Mutations in a minibinder against a Butyrivibrio thioredoxin family protein

The target was a thioredoxin family protein from Butyrivibrio sp.

Target sequence: MENLSKEESLDALINDSVVMILQFGAVTCAPCKSIKQRIDLWSADHKNVKSRYIDIEEFPMIAEEHGIYSAPAILVFVEGRLTVRKAGYFSLDEVFMQIERYLGMLEE

Starting binder sequence: MDEFYRYLMSRKDLDEDEAYDLLFEYLRYWRENIKSKREALLVYLDMREKFGLDEDDPEGQRFLDGIEAR

This is the structural model for those sequences.
């Protein structure tokens, strides 16, 4: 899972991807490394899924624009549309199942 | 769909519950008129965002179930 670079346009990445997973994190976020690794492992089996890790302190304007004020948080975009928004306590397995559901509908 | 959204917003006589009911009545009717699963999903996602509906909204989940059943 790559970190968002300052040279990338997040809006372009979202709109150019079938599925985009954004993980918002922070240095003080204890579970963020584990979440990042789980997304990496799951994404390796899904060709149409891209992902970016976004440090809230490095990109505070992007976090604010998406209403993200703490870590961890997950946003999922499908064809540029926000489809999943999770923060605090959430199940990554439920997030992955929701993405697979949407991917199944898109293959028609 | 932009036309239907604008229509709903112009209906000043509708309260929030009435607009919600009309939205899903329209979506279900539209879904039944020969649309691909992809198109039905994307139209629903556009409307969910415009109306500020949660991803676990009961009628939204029922609508998605209807797409998958095709």
């Amino acid at each position: 899972m790559e970190n968002l670079s300052k040279e990338e346009s997040l809006d372009a990445l979202i709109n150019d991807s079938v599925v985009m997973i954004l993980q918002f994190g922070a240095v003080t976020c204890a579970p963020c490394k584990s979440i990042k690794q789980r997304i990496d492992l799951w994404s390796a089996d899904h060709k149409n899924v891209k992902s970016r890790y976004i440090d809230i302190e490095e990109f505070p304007m992007i976090a604010e624009e998406h209403g993200i004020y703490s870590a961890p948080a997950i946003l999922v975009f499908v064809e540029g549309r926000l489809t999943v928004r999770k923060a605090g306590y959430f199940s990554l397995d439920e997030v992955f199942m929701q993405i697979e559901r949407y991917l199944g509908m898109l293959e028609e | 769909m932009d036309e239907f959204y604008r229509y709903l917003m112009s209906r000043k006589d509708l309260d929030e519950d009435e607009a919600y009911d009309l939205l899903f009545e329209y979506l279900r009717y539209w879904r039944e008129n020969i649309k691909s699963k992809r198109e039905a999903l994307l139209v629903y996602l556009d409307m969910r965002e415009k109306f500020g509906l949660d991803e676990d909204d009961p009628e939204g989940q029922r609508f998605l179930d209807g797409i998958e059943a095709r």

All structures were predicted, and every binding outcome came from scoring their interfaces, not from measurement.

(1) The binder mutations V43->T and Q61->D together left predicted binding about level with the starting design, which remained the reference. Position 43, in helix 3, had no steady contact with the target before or after. In helix 4, Q61 had hydrogen-bonded to target R101, and D61 formed a salt bridge and a backbone hydrogen bond with it. The new charge pair brought no net benefit in this combination.

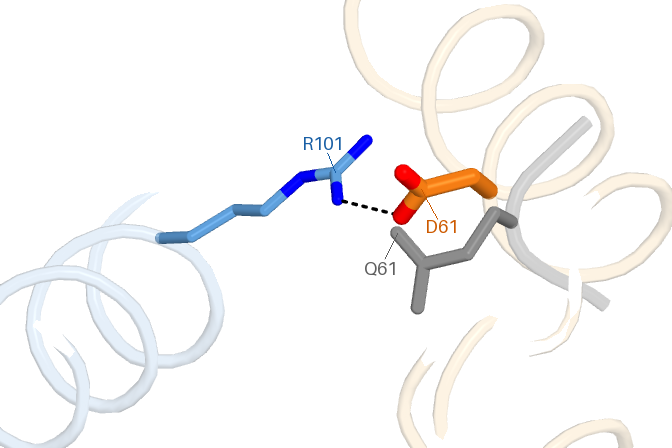
Q61->D beside target R101, with the old side chain in gray, the new one in orange and the target residue in blue. Each close-up shows one of several predicted models, with close polar atoms joined by dashes; a bond that most other predictions lack is treated as absent in the text.

(2) D65->A made no appreciable difference to the score, and the reference was retained. In helix 4, D65 had formed a salt bridge with target R101, which alanine only grazed. That bridge appeared dispensable, perhaps because binder Q61 and E68 also engaged the same arginine.

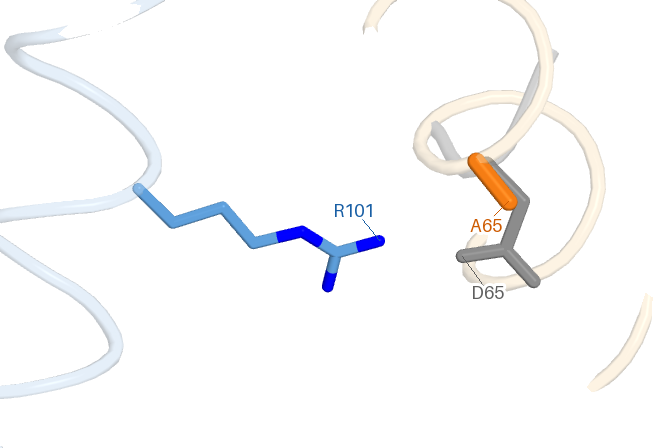
D65->A shown with target R101.

(3) The variant carrying L45->K and I67->V was predicted to bind far worse. In the reference, L45 of helix 3 lay against target V78, R81 and T83, and I67 of helix 4 against target M105. The variant could not be placed reliably on the target. A lysine would plausibly be unwelcome between a valine and a like-charged arginine, but its effect was not separated from that of shortening residue 67.

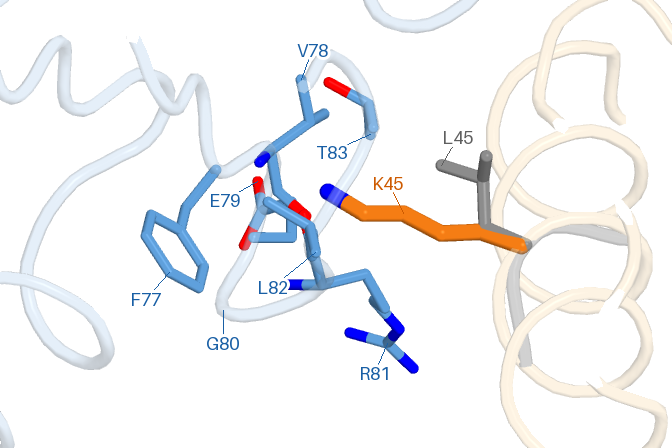
L45->K with target F77, V78, E79, G80, R81, L82 and T83, the variant overlaid on the earlier design's pose.

(4) Combining R38->Y with L64->Q gave a much poorer predicted binder. R38, in helix 3, had made a salt bridge with target E79, a backbone-to-backbone hydrogen bond with target M105 and contact with target L106. L64, in helix 4, had rested against target R101, Y102 and M105. No dependable binding arrangement emerged for the variant; the lost charge pair, the polar replacement for leucine, or both could have been responsible.

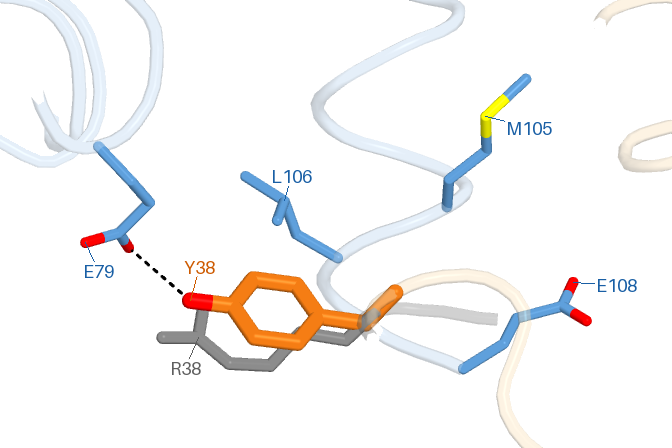
R38->Y near target E79, M105, L106 and E108.

(5) L64->W was predicted to impair binding. Of the leucine's three target partners, R101, Y102 and M105, tryptophan kept only M105, and binder E68 also lost its packing against R101. The bulky indole probably fitted this part of helix 4's contact face less well than leucine.

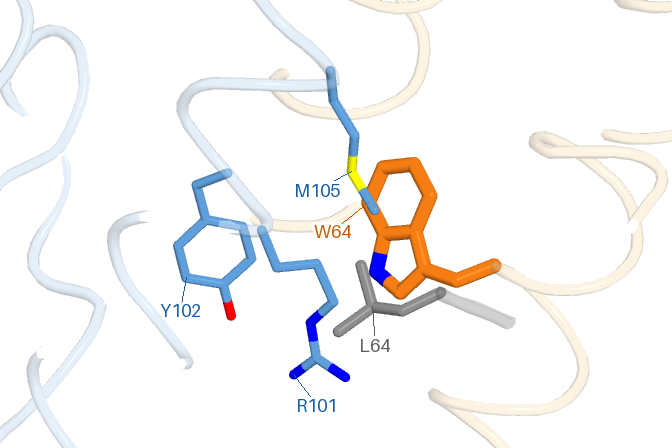
L64->W with target R101, Y102 and M105.

(6) The L42->Y variant was inferior by the score. In helix 3, leucine had touched target E79 and R81, whereas tyrosine hydrogen-bonded to E79 and lay against target R81 and L106. Binder R38 also gained a hydrogen bond to the L106 backbone, and binder D56 a salt bridge with target K86. These added contacts did not explain the decline.

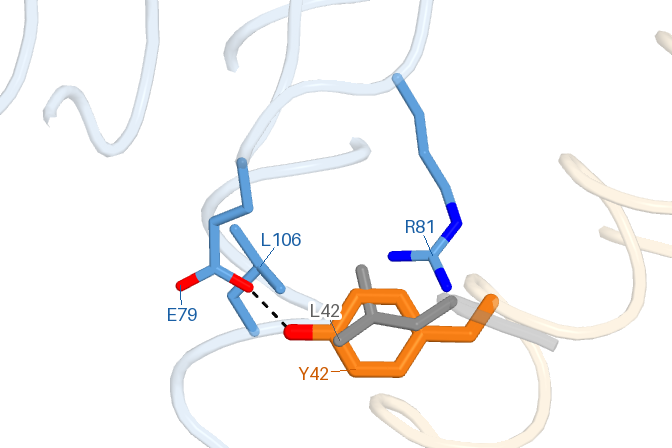
L42->Y alongside target E79, R81 and L106.

(7) With E59->R, the design was expected to be a much stronger binder, and it became the reference. Neither residue at this helix 4 position contacted the target steadily. Elsewhere, binder D56 gained a salt bridge with target K86, while binder R48 lost its hydrogen bond to target Y102. The benefit was presumably indirect: reversing a charge next to the binder's acidic loop may have eased local repulsion and settled that loop. The D56 bridge alone was an incomplete explanation, since it had also appeared with L42->Y.

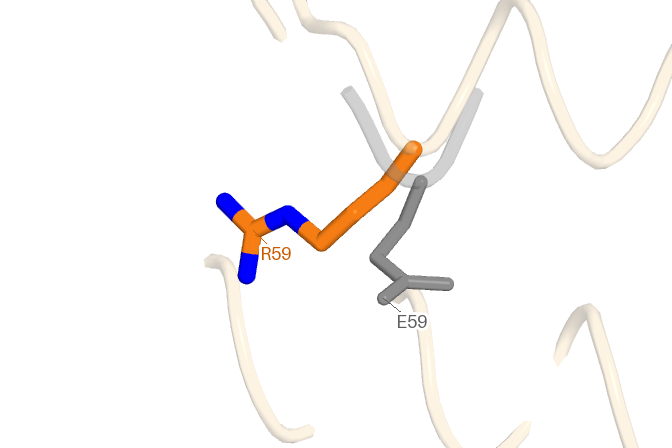
E59->R, with no target residue near enough to be drawn.

(8) R70->F produced a poorer predicted binder than the new reference. The binder's C-terminal residue made no persistent target contact as either arginine or phenylalanine, so the contacts left the result unexplained.

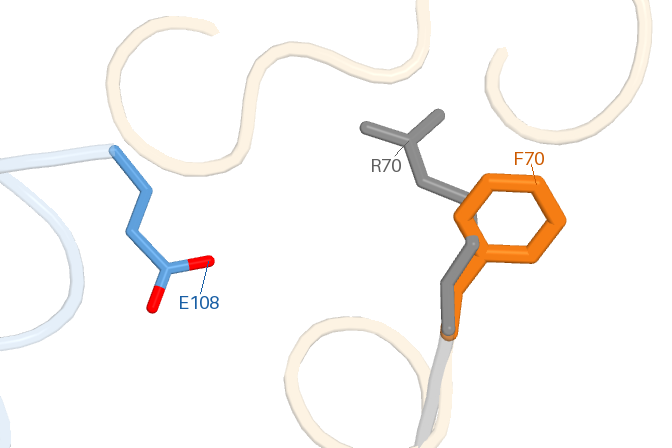
R70->F shown with target E108.

(9) Predicted binding was essentially unchanged by E55->Q, which was not adopted. In the binder's loop, E55 had touched target V84, hydrogen-bonded to the backbone of target R85 and formed a salt bridge with target K86. Glutamine kept the hydrogen bond and leaned against R85, but gave up the other contacts. A neutral polar side chain of similar size thus seemed sufficient.

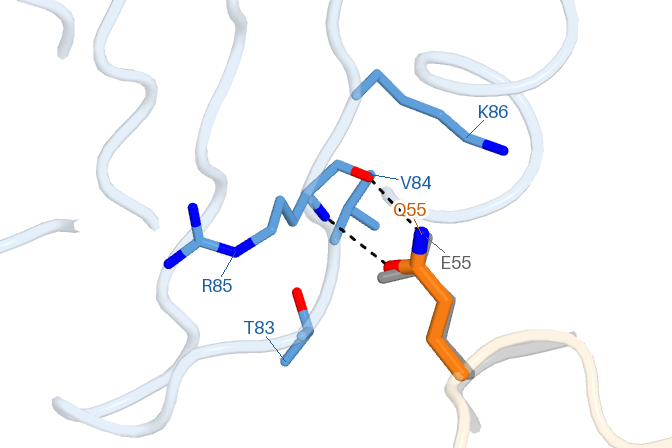
E55->Q beside target T83, V84, R85 and K86.

(10) The R48->F variant was expected to be a weaker binder. From helix 3, arginine had hydrogen-bonded to the backbone of target L82 and T83 and rested against T83. Phenylalanine preserved only the packing, although binder L45 gained contact with target Y102. The target strand appeared to favor a hydrogen-bond donor here, which a phenyl ring could not supply.

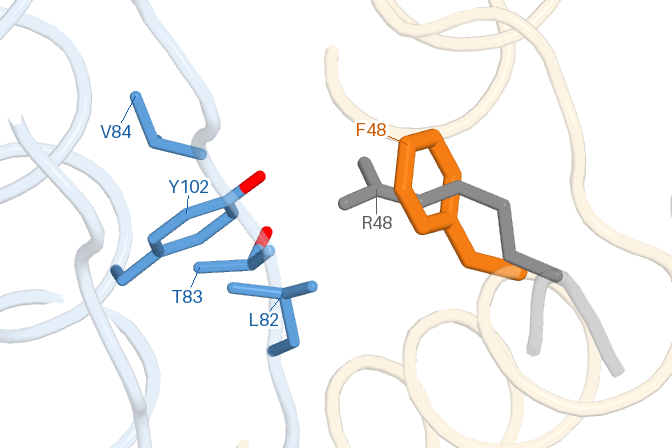
R48->F with target L82, T83, V84 and Y102.

(11) L45->F was predicted to improve binding and joined E59->R in the reference. Phenylalanine retained the leucine's contacts with target V78, R81 and T83 and also reached target Y102. The larger ring probably filled the space between the target's strands and helix more completely while keeping the position nonpolar.

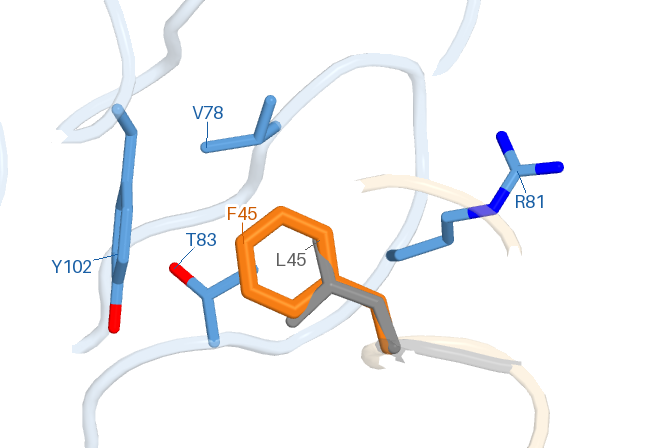
L45->F among target V78, R81, T83 and Y102.

(12) The pair L41->Y and L42->I was far inferior by the score. In helix 3, Y41 kept the leucine's contacts with target Y102, M105 and L106 and added target V78, while residue 42 still touched target R81. However, binder F45 lost V78, and binder K37 and R38 lost their packing and backbone hydrogen bond, respectively, with M105. Tyrosine may have crowded its neighbors, though a cost from the beta-branched isoleucine could not be excluded.

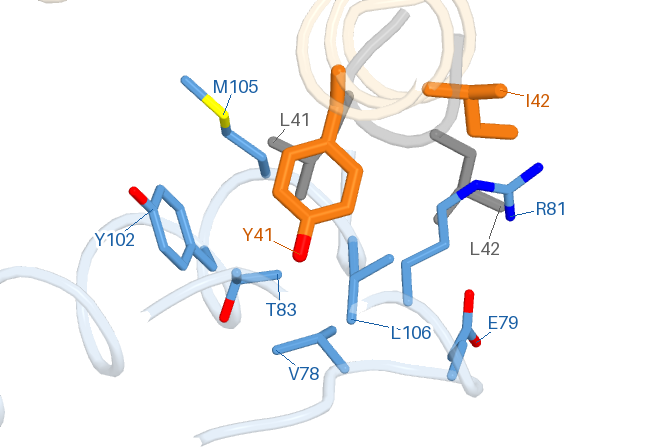
L41->Y and L42->I with target V78, E79, R81, T83, Y102, M105 and L106.

(13) The Y5->H variant was predicted to bind about as well as the reference and was not carried forward. Consistent with this, neither side chain at this helix 1 position had a stable contact with the target.

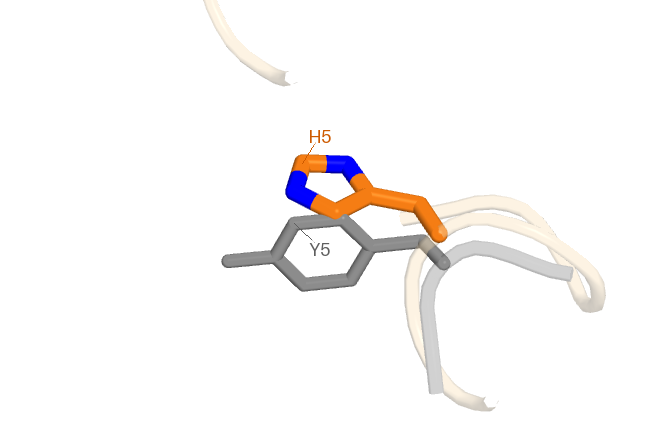
Y5->H, with no target residue close enough to appear.

(14) E55->R was predicted to impair binding. In place of the glutamate's packing, hydrogen bond and salt bridge, arginine only brushed target L82, T83, V84 and R85, and binder D56 lost its salt bridge with target K86. Because glutamine had been tolerated, the likely causes were repulsion from K86 and loss of the R85 backbone hydrogen bond, more than removal of the negative charge.

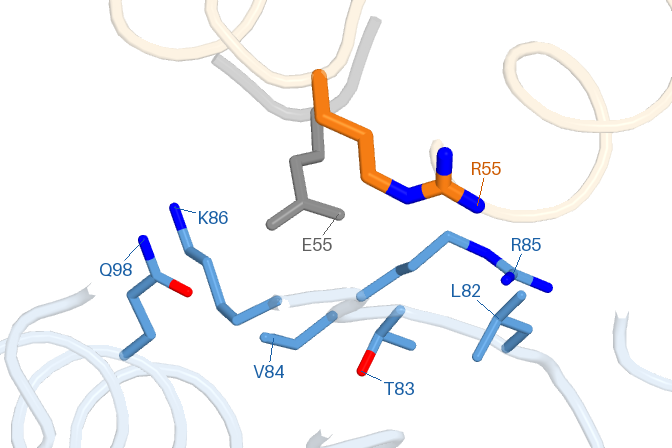
E55->R near target L82, T83, V84, R85, K86 and Q98.

(15) L42->R yielded a much poorer predicted binder. Leucine had lain against target R81, but arginine found no steady partner. Binder R38 lost its salt bridge with target E79, and binder R48 exchanged its contacts with target T83 for a hydrogen bond to the backbone of target L82. A new hydrogen bond from binder S36 to the target E108 backbone and a salt bridge from binder E49 to R81 did not compensate. Repulsion from R81 may have shifted helix 3; taken with the tyrosine result, this suggested a preference for a modest nonpolar side chain.

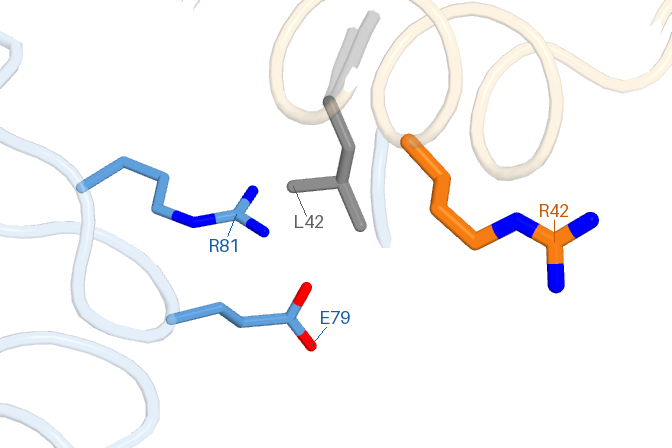
L42->R beside target E79 and R81.

(16) The variant with I34->R and E49->I was superior by the score, and both mutations entered the reference. Loop position 34 made no lasting target contact in either form. In helix 3, E49 had also lacked a steady partner, whereas I49 settled against target R81. Packing along the arginine's aliphatic stem was a plausible source of the gain, but neither mutation was tested alone.

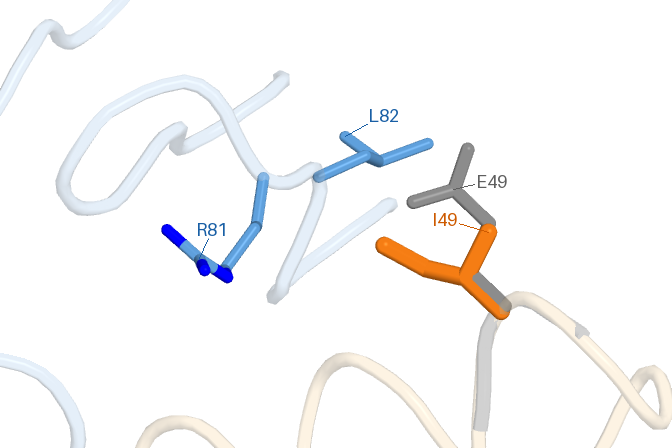
E49->I with target R81 and L82.

(17) With R48->Y, the design was predicted to bind far worse. Arginine had touched target T83 and hydrogen-bonded to its backbone, while tyrosine held no consistent target contact. As with phenylalanine, an aromatic ring seemed unable to reproduce the arginine's flexible reach to the strand, even with a hydroxyl available.

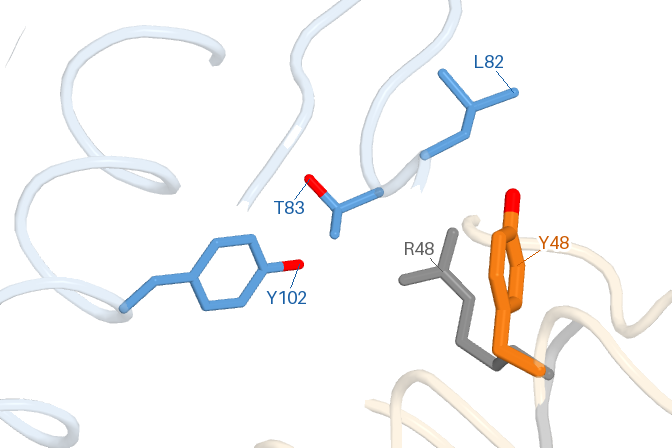
R48->Y near target L82, T83 and Y102.

(18) K37->R had little effect on predicted binding, so the reference stood. Like lysine, arginine at this helix 3 position contacted target M105 and formed a salt bridge with target E108. It added a backbone hydrogen bond with E108, and binder R70 gained a salt bridge to the same residue. Extra polar contacts at the target's C-terminal end, probably exposed to solvent, appeared to add little.

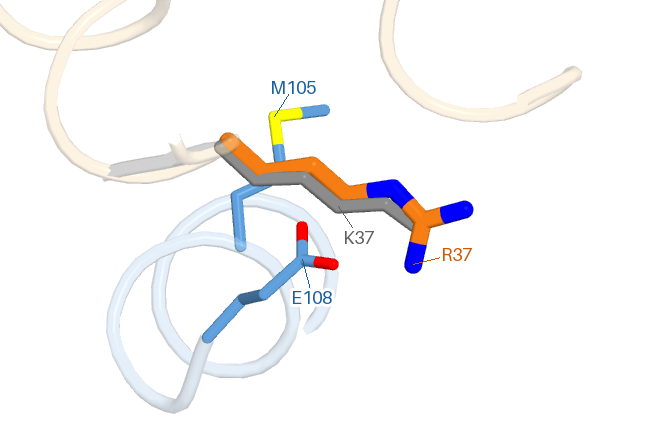
K37->R alongside target M105 and E108.

(19) E3->P together with D65->S scored about the same as the reference, and neither was kept. Position 3, in helix 1, had no steady target contact before or after. S65 replaced the salt bridge to target R101 with a hydrogen bond, supporting the inference from alanine that a charge at position 65 was optional.

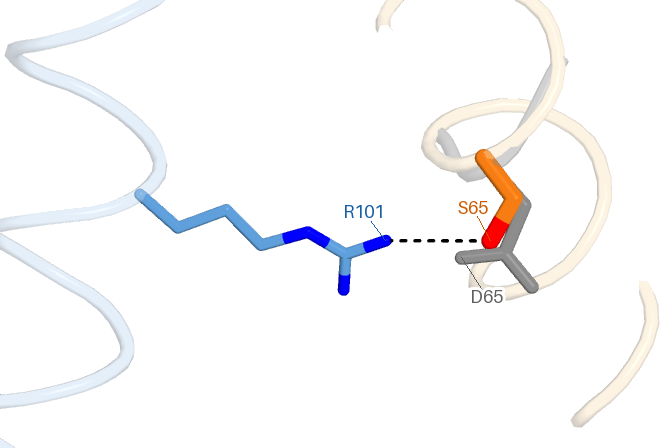
D65->S shown with target R101.

The best design overall was variant 16, which carried I34->R, L45->F, E49->I and E59->R. It was expected to be a far stronger binder than the starting design, and its interface was predicted with confidence.

Final binder sequence: MDEFYRYLMSRKDLDEDEAYDLLFEYLRYWRENRKSKREALLVYFDMRIKFGLDEDDPRGQRFLDGIEAR

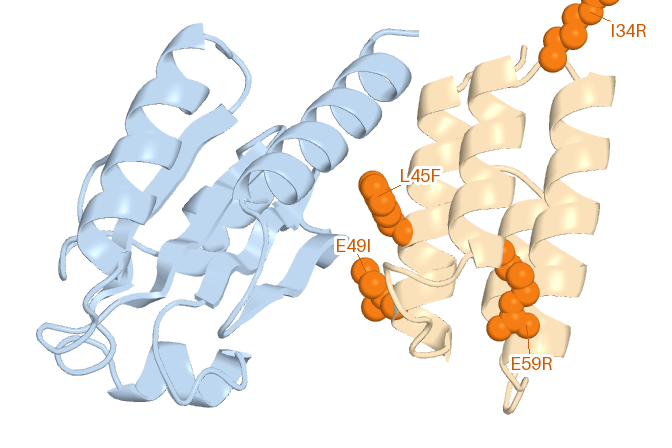
The whole final complex, with the target in pale blue, the binder in pale orange and side chains that differ from the start as orange spheres.

Overall, the predictions favored a closely fitted nonpolar center on binder helices 3 and 4. Binder L41, L64 and I67 gathered around target M105, F45 spanned target V78, R81, T83 and Y102, and L42 and I49 lay against target R81. Phenylalanine was preferred to leucine at position 45, but larger rings were disfavored at 42 and 64, and possibly at 41. A positive charge was best avoided at 42 and probably at 45.

Around this center, the predictions favored polar side chains that reached the backbone of the target strand: arginine over an aromatic residue at binder position 48, and glutamate or glutamine over arginine at 55. Binder R38, paired with target E79, seemed worth preserving, although it was never changed alone. Arginine was strongly preferred to glutamate at binder position 59, and preferred to phenylalanine at 70, although neither position held a steady target contact in those comparisons. Binder position 37 accepted either lysine or arginine, 65 tolerated small neutral residues, and additional charge pairs with target R101 or E108 brought no evident predicted gain.